User: A methionine sits among acidic and nonpolar residues at a site on a thioredoxin domain-containing protein from Vagococcus. Here are that target and an 82-residue helical minibinder.

Target: MELLNDIETVKKHIADEKLSLLYIGQENCSVCHGLKPQIKKIMSEFPDVYTMEVDAMDVPEVAGDFQVLTVPVVLLFVEGKEYLRKVRIIQTAQFKSEVEKIVTGYLSIAE

Starting binder: DPLARFERKVEAAAERFERIPDAPTDADEIRRFLGELRFLYLQSGGSLAQFRVIERAMERLHLLPRFYRYFEEQIRPELERQ

How do they meet?

Advisor: All structures and binding effects here are computed, with no experimental check. Phe39, on binder helix 2, nestles among target Ala56, Ala63 and the loop from Val68 to Val71. Binder Lys9 lies against target Met57, Glu36 against target Pro60, and Arg38 and Glu78 against target Leu69. Binder Arg16 and Arg32 form salt bridges with target Glu61 and Asp65, respectively. This design is our reference until a variant outperforms it.

User: What happens with lysine in place of the binder's Glu36 and asparagine in place of Gln82?

Advisor: Predicted affinity falls sharply. Glu36 rests on target Pro60, while Gln82 has no stable partner. A positive charge at 36 may be unwelcome, but the variant has no reliable binding pose, and neither swap is isolated.

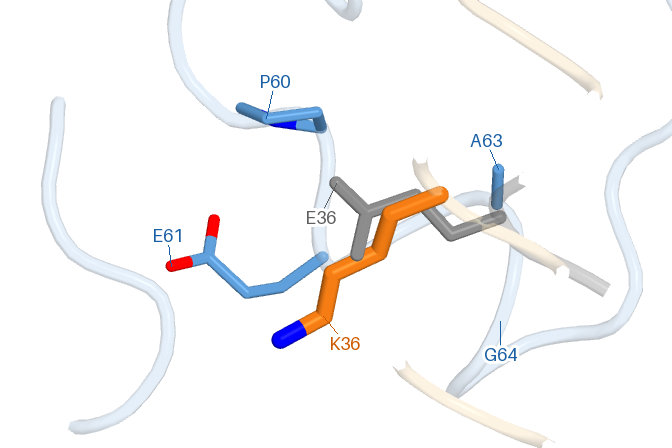
Lysine (orange) in place of Glu36 (gray), with target Pro60, Glu61, Ala63 and Gly64 in blue. These views use one predicted model apiece and draw its polar contacts as dashes; a bond that most other predictions lack is treated as absent in the text.

User: And phenylalanine in place of Lys9, on helix 1?

Advisor: It underperforms badly in silico. Lysine lies along target Met57, whereas the variant cannot be placed with confidence. A rigid ring may fit there less well than a flexible, charged chain.

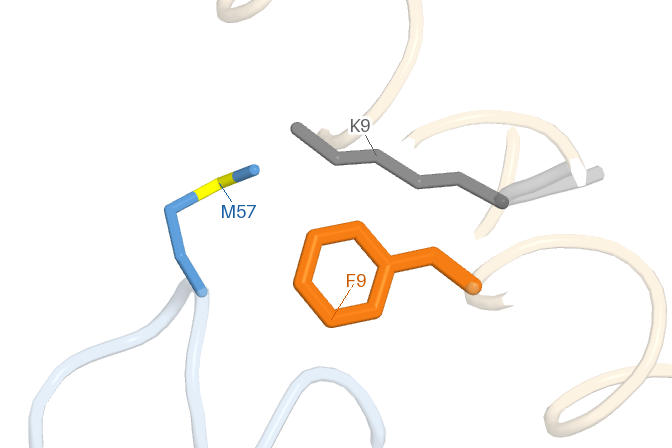
Phenylalanine in place of Lys9, with target Met57.

User: What about isoleucine in place of Gln43, on helix 2?

Advisor: Predicted affinity falls. Glutamine only grazes target Gln26; Ile43 makes a backbone hydrogen bond to it and meets target Ala56 and Met57. Binder Arg5 and Lys9 gain salt bridges to target Asp58, but packing on target Asp65, Leu69 and Val71 is reduced, which may outweigh the gains.

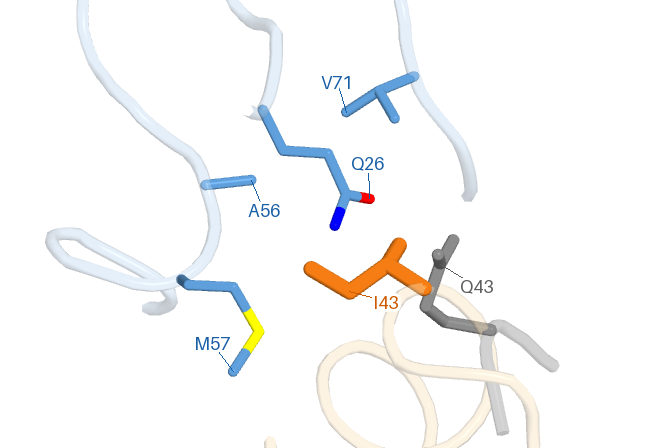
Isoleucine in place of Gln43, with target Gln26, Ala56, Met57 and Val71.

User: Valine in place of Arg38, together with leucine in place of Phe39?

Advisor: Predicted affinity falls steeply, and no dependable pose emerges. Both original residues touch target Leu69, and Phe39 spans the surrounding nonpolar patch. Shorter side chains may cover it poorly, though either swap could be responsible.

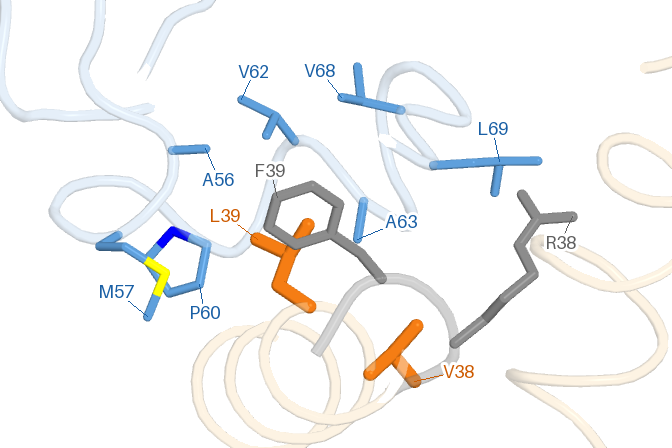
Leucine in place of Phe39 and valine in place of Arg38, with target Ala56, Ala63, Val68 and Leu69.

User: Isoleucine in place of Arg38, alone?

Advisor: This variant underperforms in silico. Arginine leans on target Leu69, which isoleucine scarcely reaches, so length seems to matter. New contacts, including a hydrogen bond from binder Gln43 to that leucine's backbone, do not compensate.

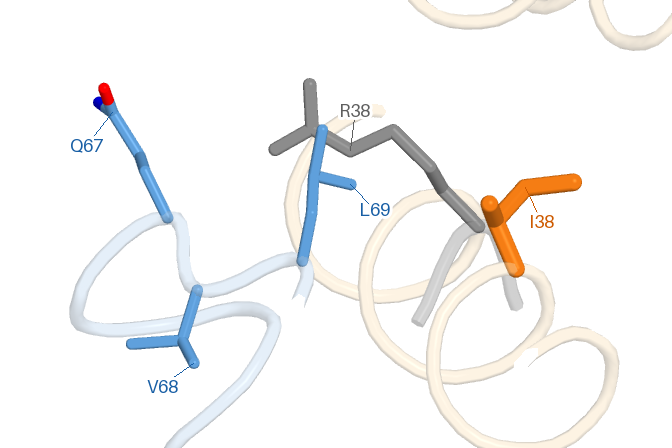
Isoleucine in place of Arg38, with target Gln67, Val68 and Leu69.

User: How about tyrosine in place of Arg31 and tryptophan in place of Phe39?

Advisor: The pair falls far below the reference in predicted affinity. On helix 2, Arg31 only brushes target Gln67, while Phe39 is central. With no trustworthy pose, the new contacts are unknown.

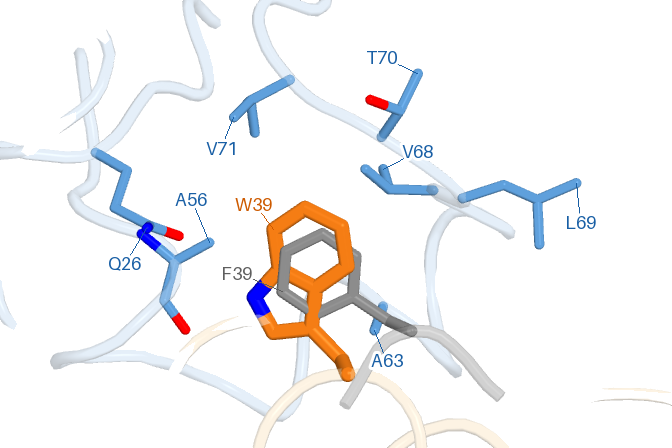
Tryptophan in place of Phe39, with target Gln26, Ala56, Ala63 and Leu69.

User: And tryptophan in place of Phe39 by itself?

Advisor: Predicted affinity again falls sharply, with no settled pose, so this swap suffices for a large loss. The bigger ring probably overfills the space between target Ala56, Ala63 and the Val68 loop.

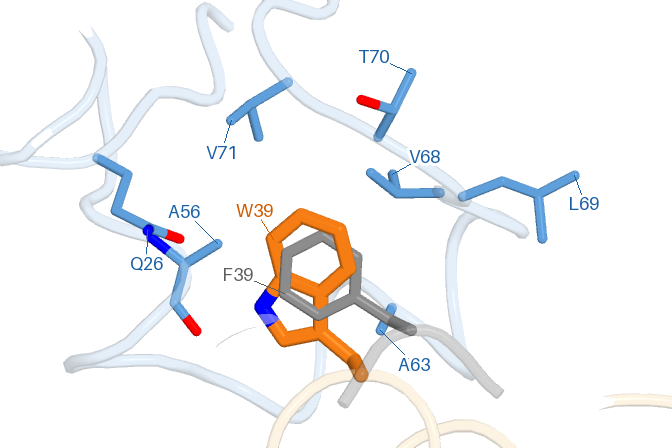
Tryptophan in place of Phe39, with target Ala56, Ala63 and Val68 through Val71.

User: Glutamine in place of Arg31, plus asparagine in place of Glu36?

Advisor: It underperforms heavily in silico. The swaps remove charges near target Gln67 and Pro60, and the binder's placement becomes uncertain. Those modest original contacts do not explain the loss.

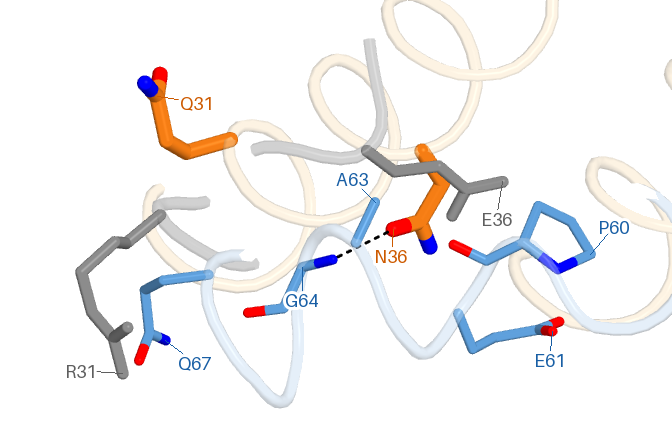
Asparagine in place of Glu36 and glutamine in place of Arg31, with target Pro60, Gly64 and Gln67.

User: What does threonine in place of Gln43 do?

Advisor: Predicted affinity falls a long way, leaving no convincing pose. Glutamine's faint touch on target Gln26 hardly accounts for that. Threonine and isoleucine both branch near the backbone, which may suit this helix position poorly.

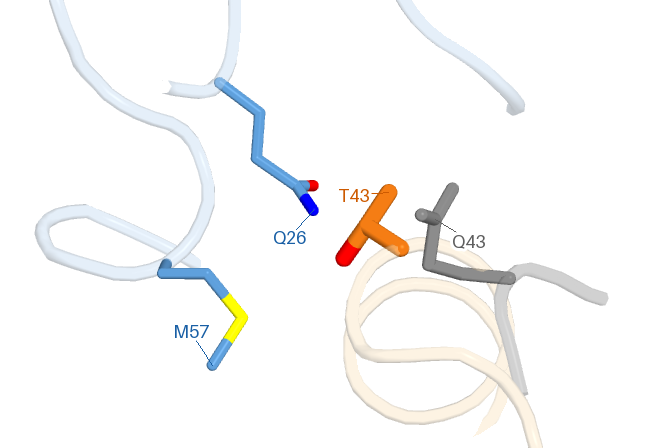
Threonine in place of Gln43, with target Gln26 and Met57.

User: Isoleucine in place of Lys9, with tyrosine in place of Gln82?

Advisor: This variant underperforms by a wide margin in silico and has no reliable pose. Lys9 touches target Met57 while the terminal Gln82 has no lasting contact, so position 9 is the likelier cause, though unproven.

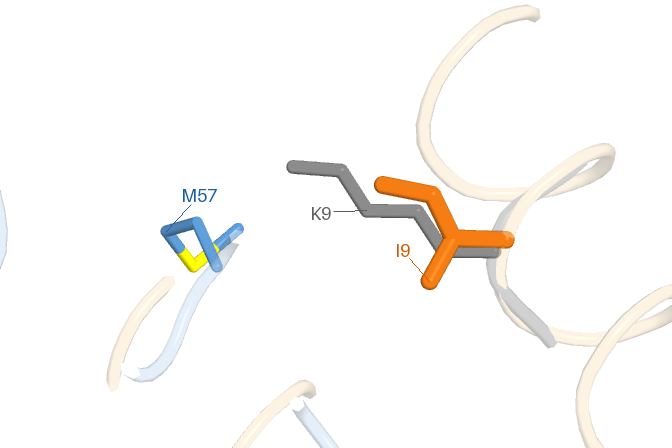
Isoleucine in place of Lys9, overlaid on the earlier design's pose, with target Met57.

User: Leucine in place of Glu36 and tyrosine in place of Phe39?

Advisor: Predicted affinity falls. Leu36 keeps target Pro60 and adds Glu61. Tyr39 hydrogen-bonds to target Gln26 and reaches Met57, but gives up target Val68, Thr70 and Val71. Binder Lys9, Arg38 and Glu78 also lose their packing. The hydroxyl may draw the ring off the loop, but the swaps cannot be separated.

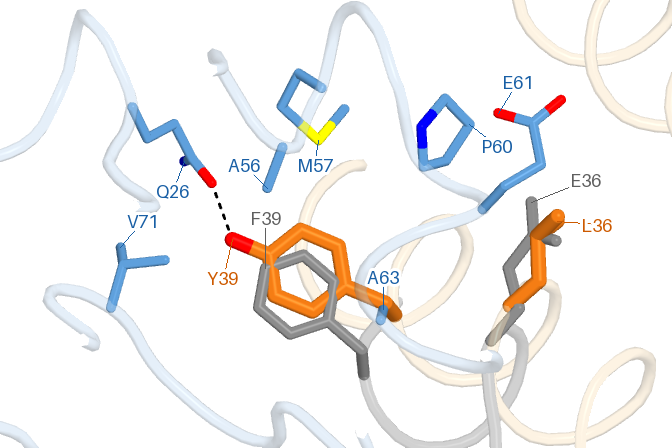
Tyrosine in place of Phe39 and leucine in place of Glu36, with target Gln26, Met57, Pro60 and Glu61.

User: Glutamate in place of Arg31?

Advisor: There is a large fall in predicted affinity, and the pose is unresolved. Arginine's glancing contact with target Gln67 does not explain it; perhaps the acidic site repels the added negative charge.

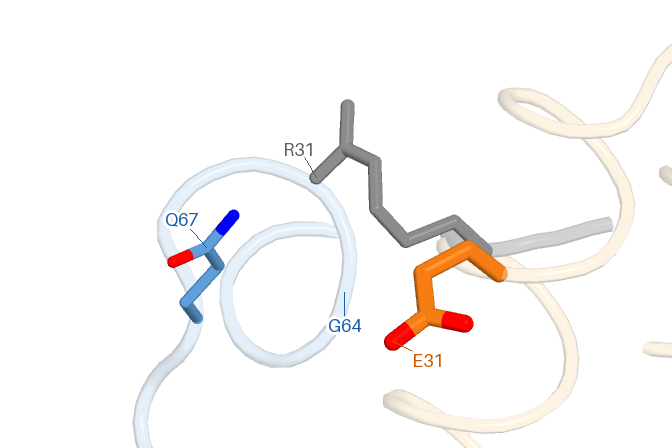
Glutamate in place of Arg31, with target Gly64 and Gln67.

User: Arginine in place of Lys9?

Advisor: Predicted affinity rises, and this variant becomes the reference. Arginine preserves the packing against target Met57 and adds a hydrogen bond to its backbone. A long chain tipped with hydrogen-bond donors appears to suit this spot, and neither phenylalanine nor isoleucine offers that.

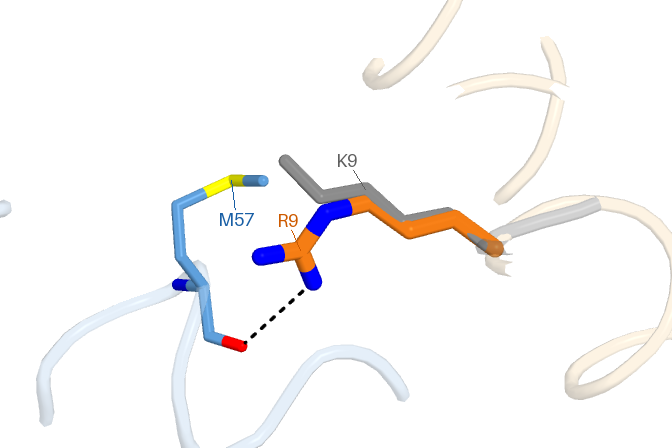
Arginine in place of Lys9, with target Met57.

User: Glycine in place of Glu36?

Advisor: Predicted affinity is about level, so the reference keeps Glu36. Packing on target Pro60 dwindles to a light touch, while binder Phe39 and Leu40 pick up target Met57. The glutamate's charge therefore seems dispensable.

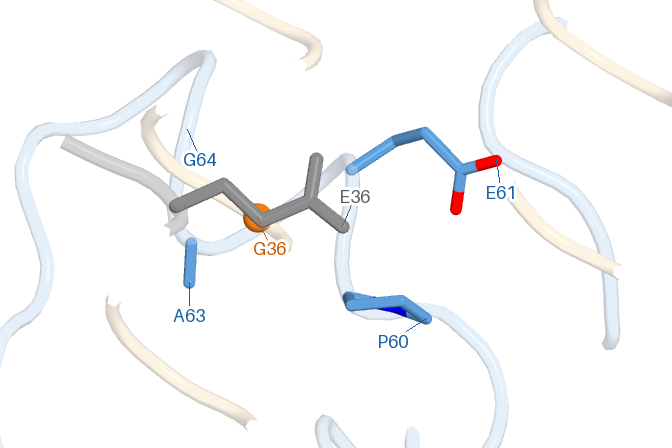
Glycine in place of Glu36, with target Pro60, Glu61, Ala63 and Gly64.

User: Threonine in place of Gly35, on helix 2?

Advisor: It underperforms severely in silico. Glycine skims target Ala63 and Gly64, whereas threonine presses on the latter. Binder Arg32 loses its salt bridge to target Asp65, and Glu78 leaves target Leu69, suggesting that the added bulk wedges the proteins apart.

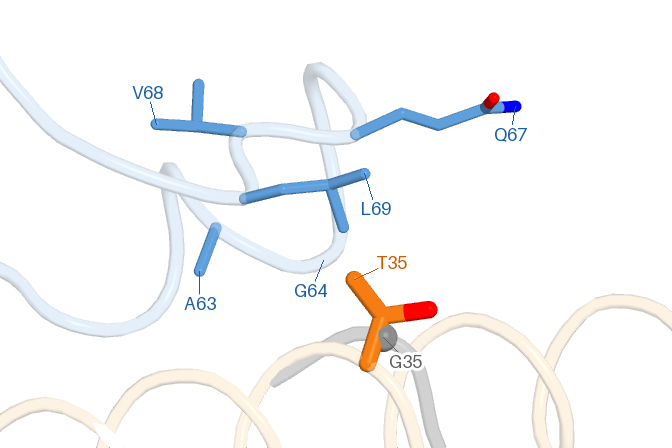
Threonine in place of Gly35, with target Ala63, Gly64 and Leu69.

User: Leucine in place of Ala13, with glycine in place of Glu36?

Advisor: Predicted affinity rises greatly, and both swaps join Arg9 in the reference. Ala13, on helix 1, has no stable contact, but leucine covers target Pro60 and Glu61, while Gly36 only grazes that proline. Binder Arg32 also gains a salt bridge to target Glu8, though near the like-charged Lys11. Since Gly36 alone changes little, leucine likely drives the gain, possibly using room that glycine frees.

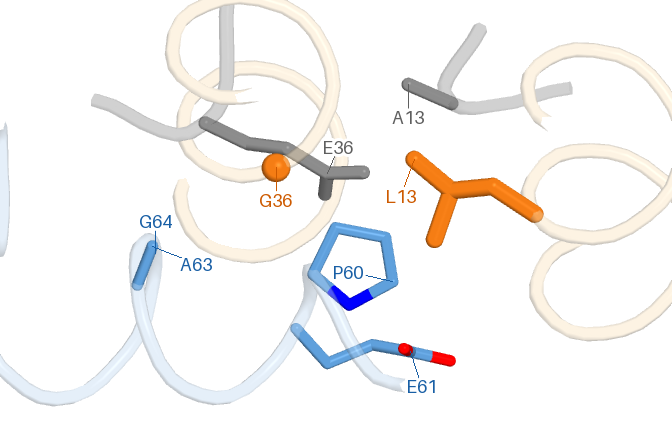
Glycine in place of Glu36 and leucine in place of Ala13, with target Pro60, Glu61, Ala63 and Gly64.

User: Alanine in place of Leu13, with asparagine in place of Leu64?

Advisor: Predicted affinity falls sharply. Alanine hardly reaches target Pro60 and Glu61, and binder Glu78 loses target Leu69. That supports a role for Leu13, but the other swap could contribute: binder position 64 has no stable target contact either way, and asparagine may destabilize helix 4.

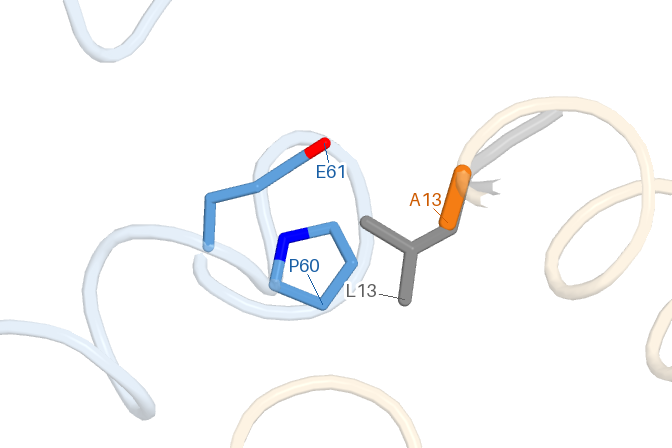
Alanine in place of Leu13, with target Pro60 and Glu61.

User: Which design comes out best overall?

Advisor: The variant with arginine in place of Lys9, leucine in place of Ala13 and glycine in place of Glu36. It far outperforms the start in silico, with a confidently modelled interface.

Final binder: DPLARFERRVEALAERFERIPDAPTDADEIRRFLGGLRFLYLQSGGSLAQFRVIERAMERLHLLPRFYRYFEEQIRPELERQ

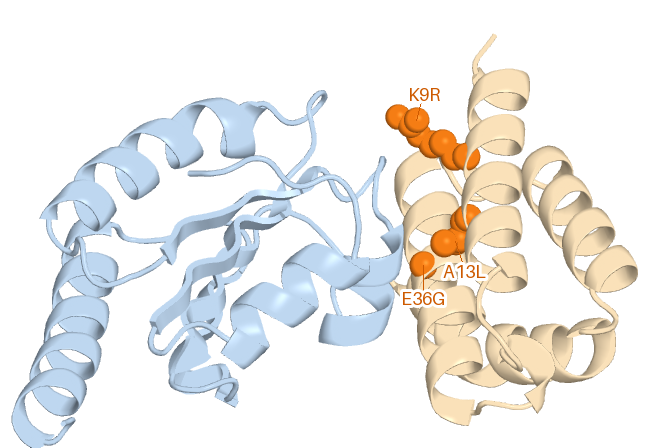
The final complex, with the target pale blue, the binder pale orange and side chains that differ from the start as orange spheres.

User: So what does this target want from a binder?

Advisor: The predictions favor phenylalanine at binder position 39, against target Ala56, Ala63 and the Val68 loop. On helix 1, they favor arginine at 9 for target Met57 and, in the final model, a salt bridge to Asp58. Leucine at 13 covers target Pro60 and Glu61, with glycine at binder position 36 alongside. Binder Arg16 and Arg32 pair with the target's acidic residues, and the long Arg38 reaches target Leu69.

They disfavor tryptophan at 39, phenylalanine at 9, glutamate at 31, added bulk at 35, and the side chains branched near the backbone that are tried at 38 and 43. Leucine and tyrosine at 39 also look unpromising, though each appears only with another swap.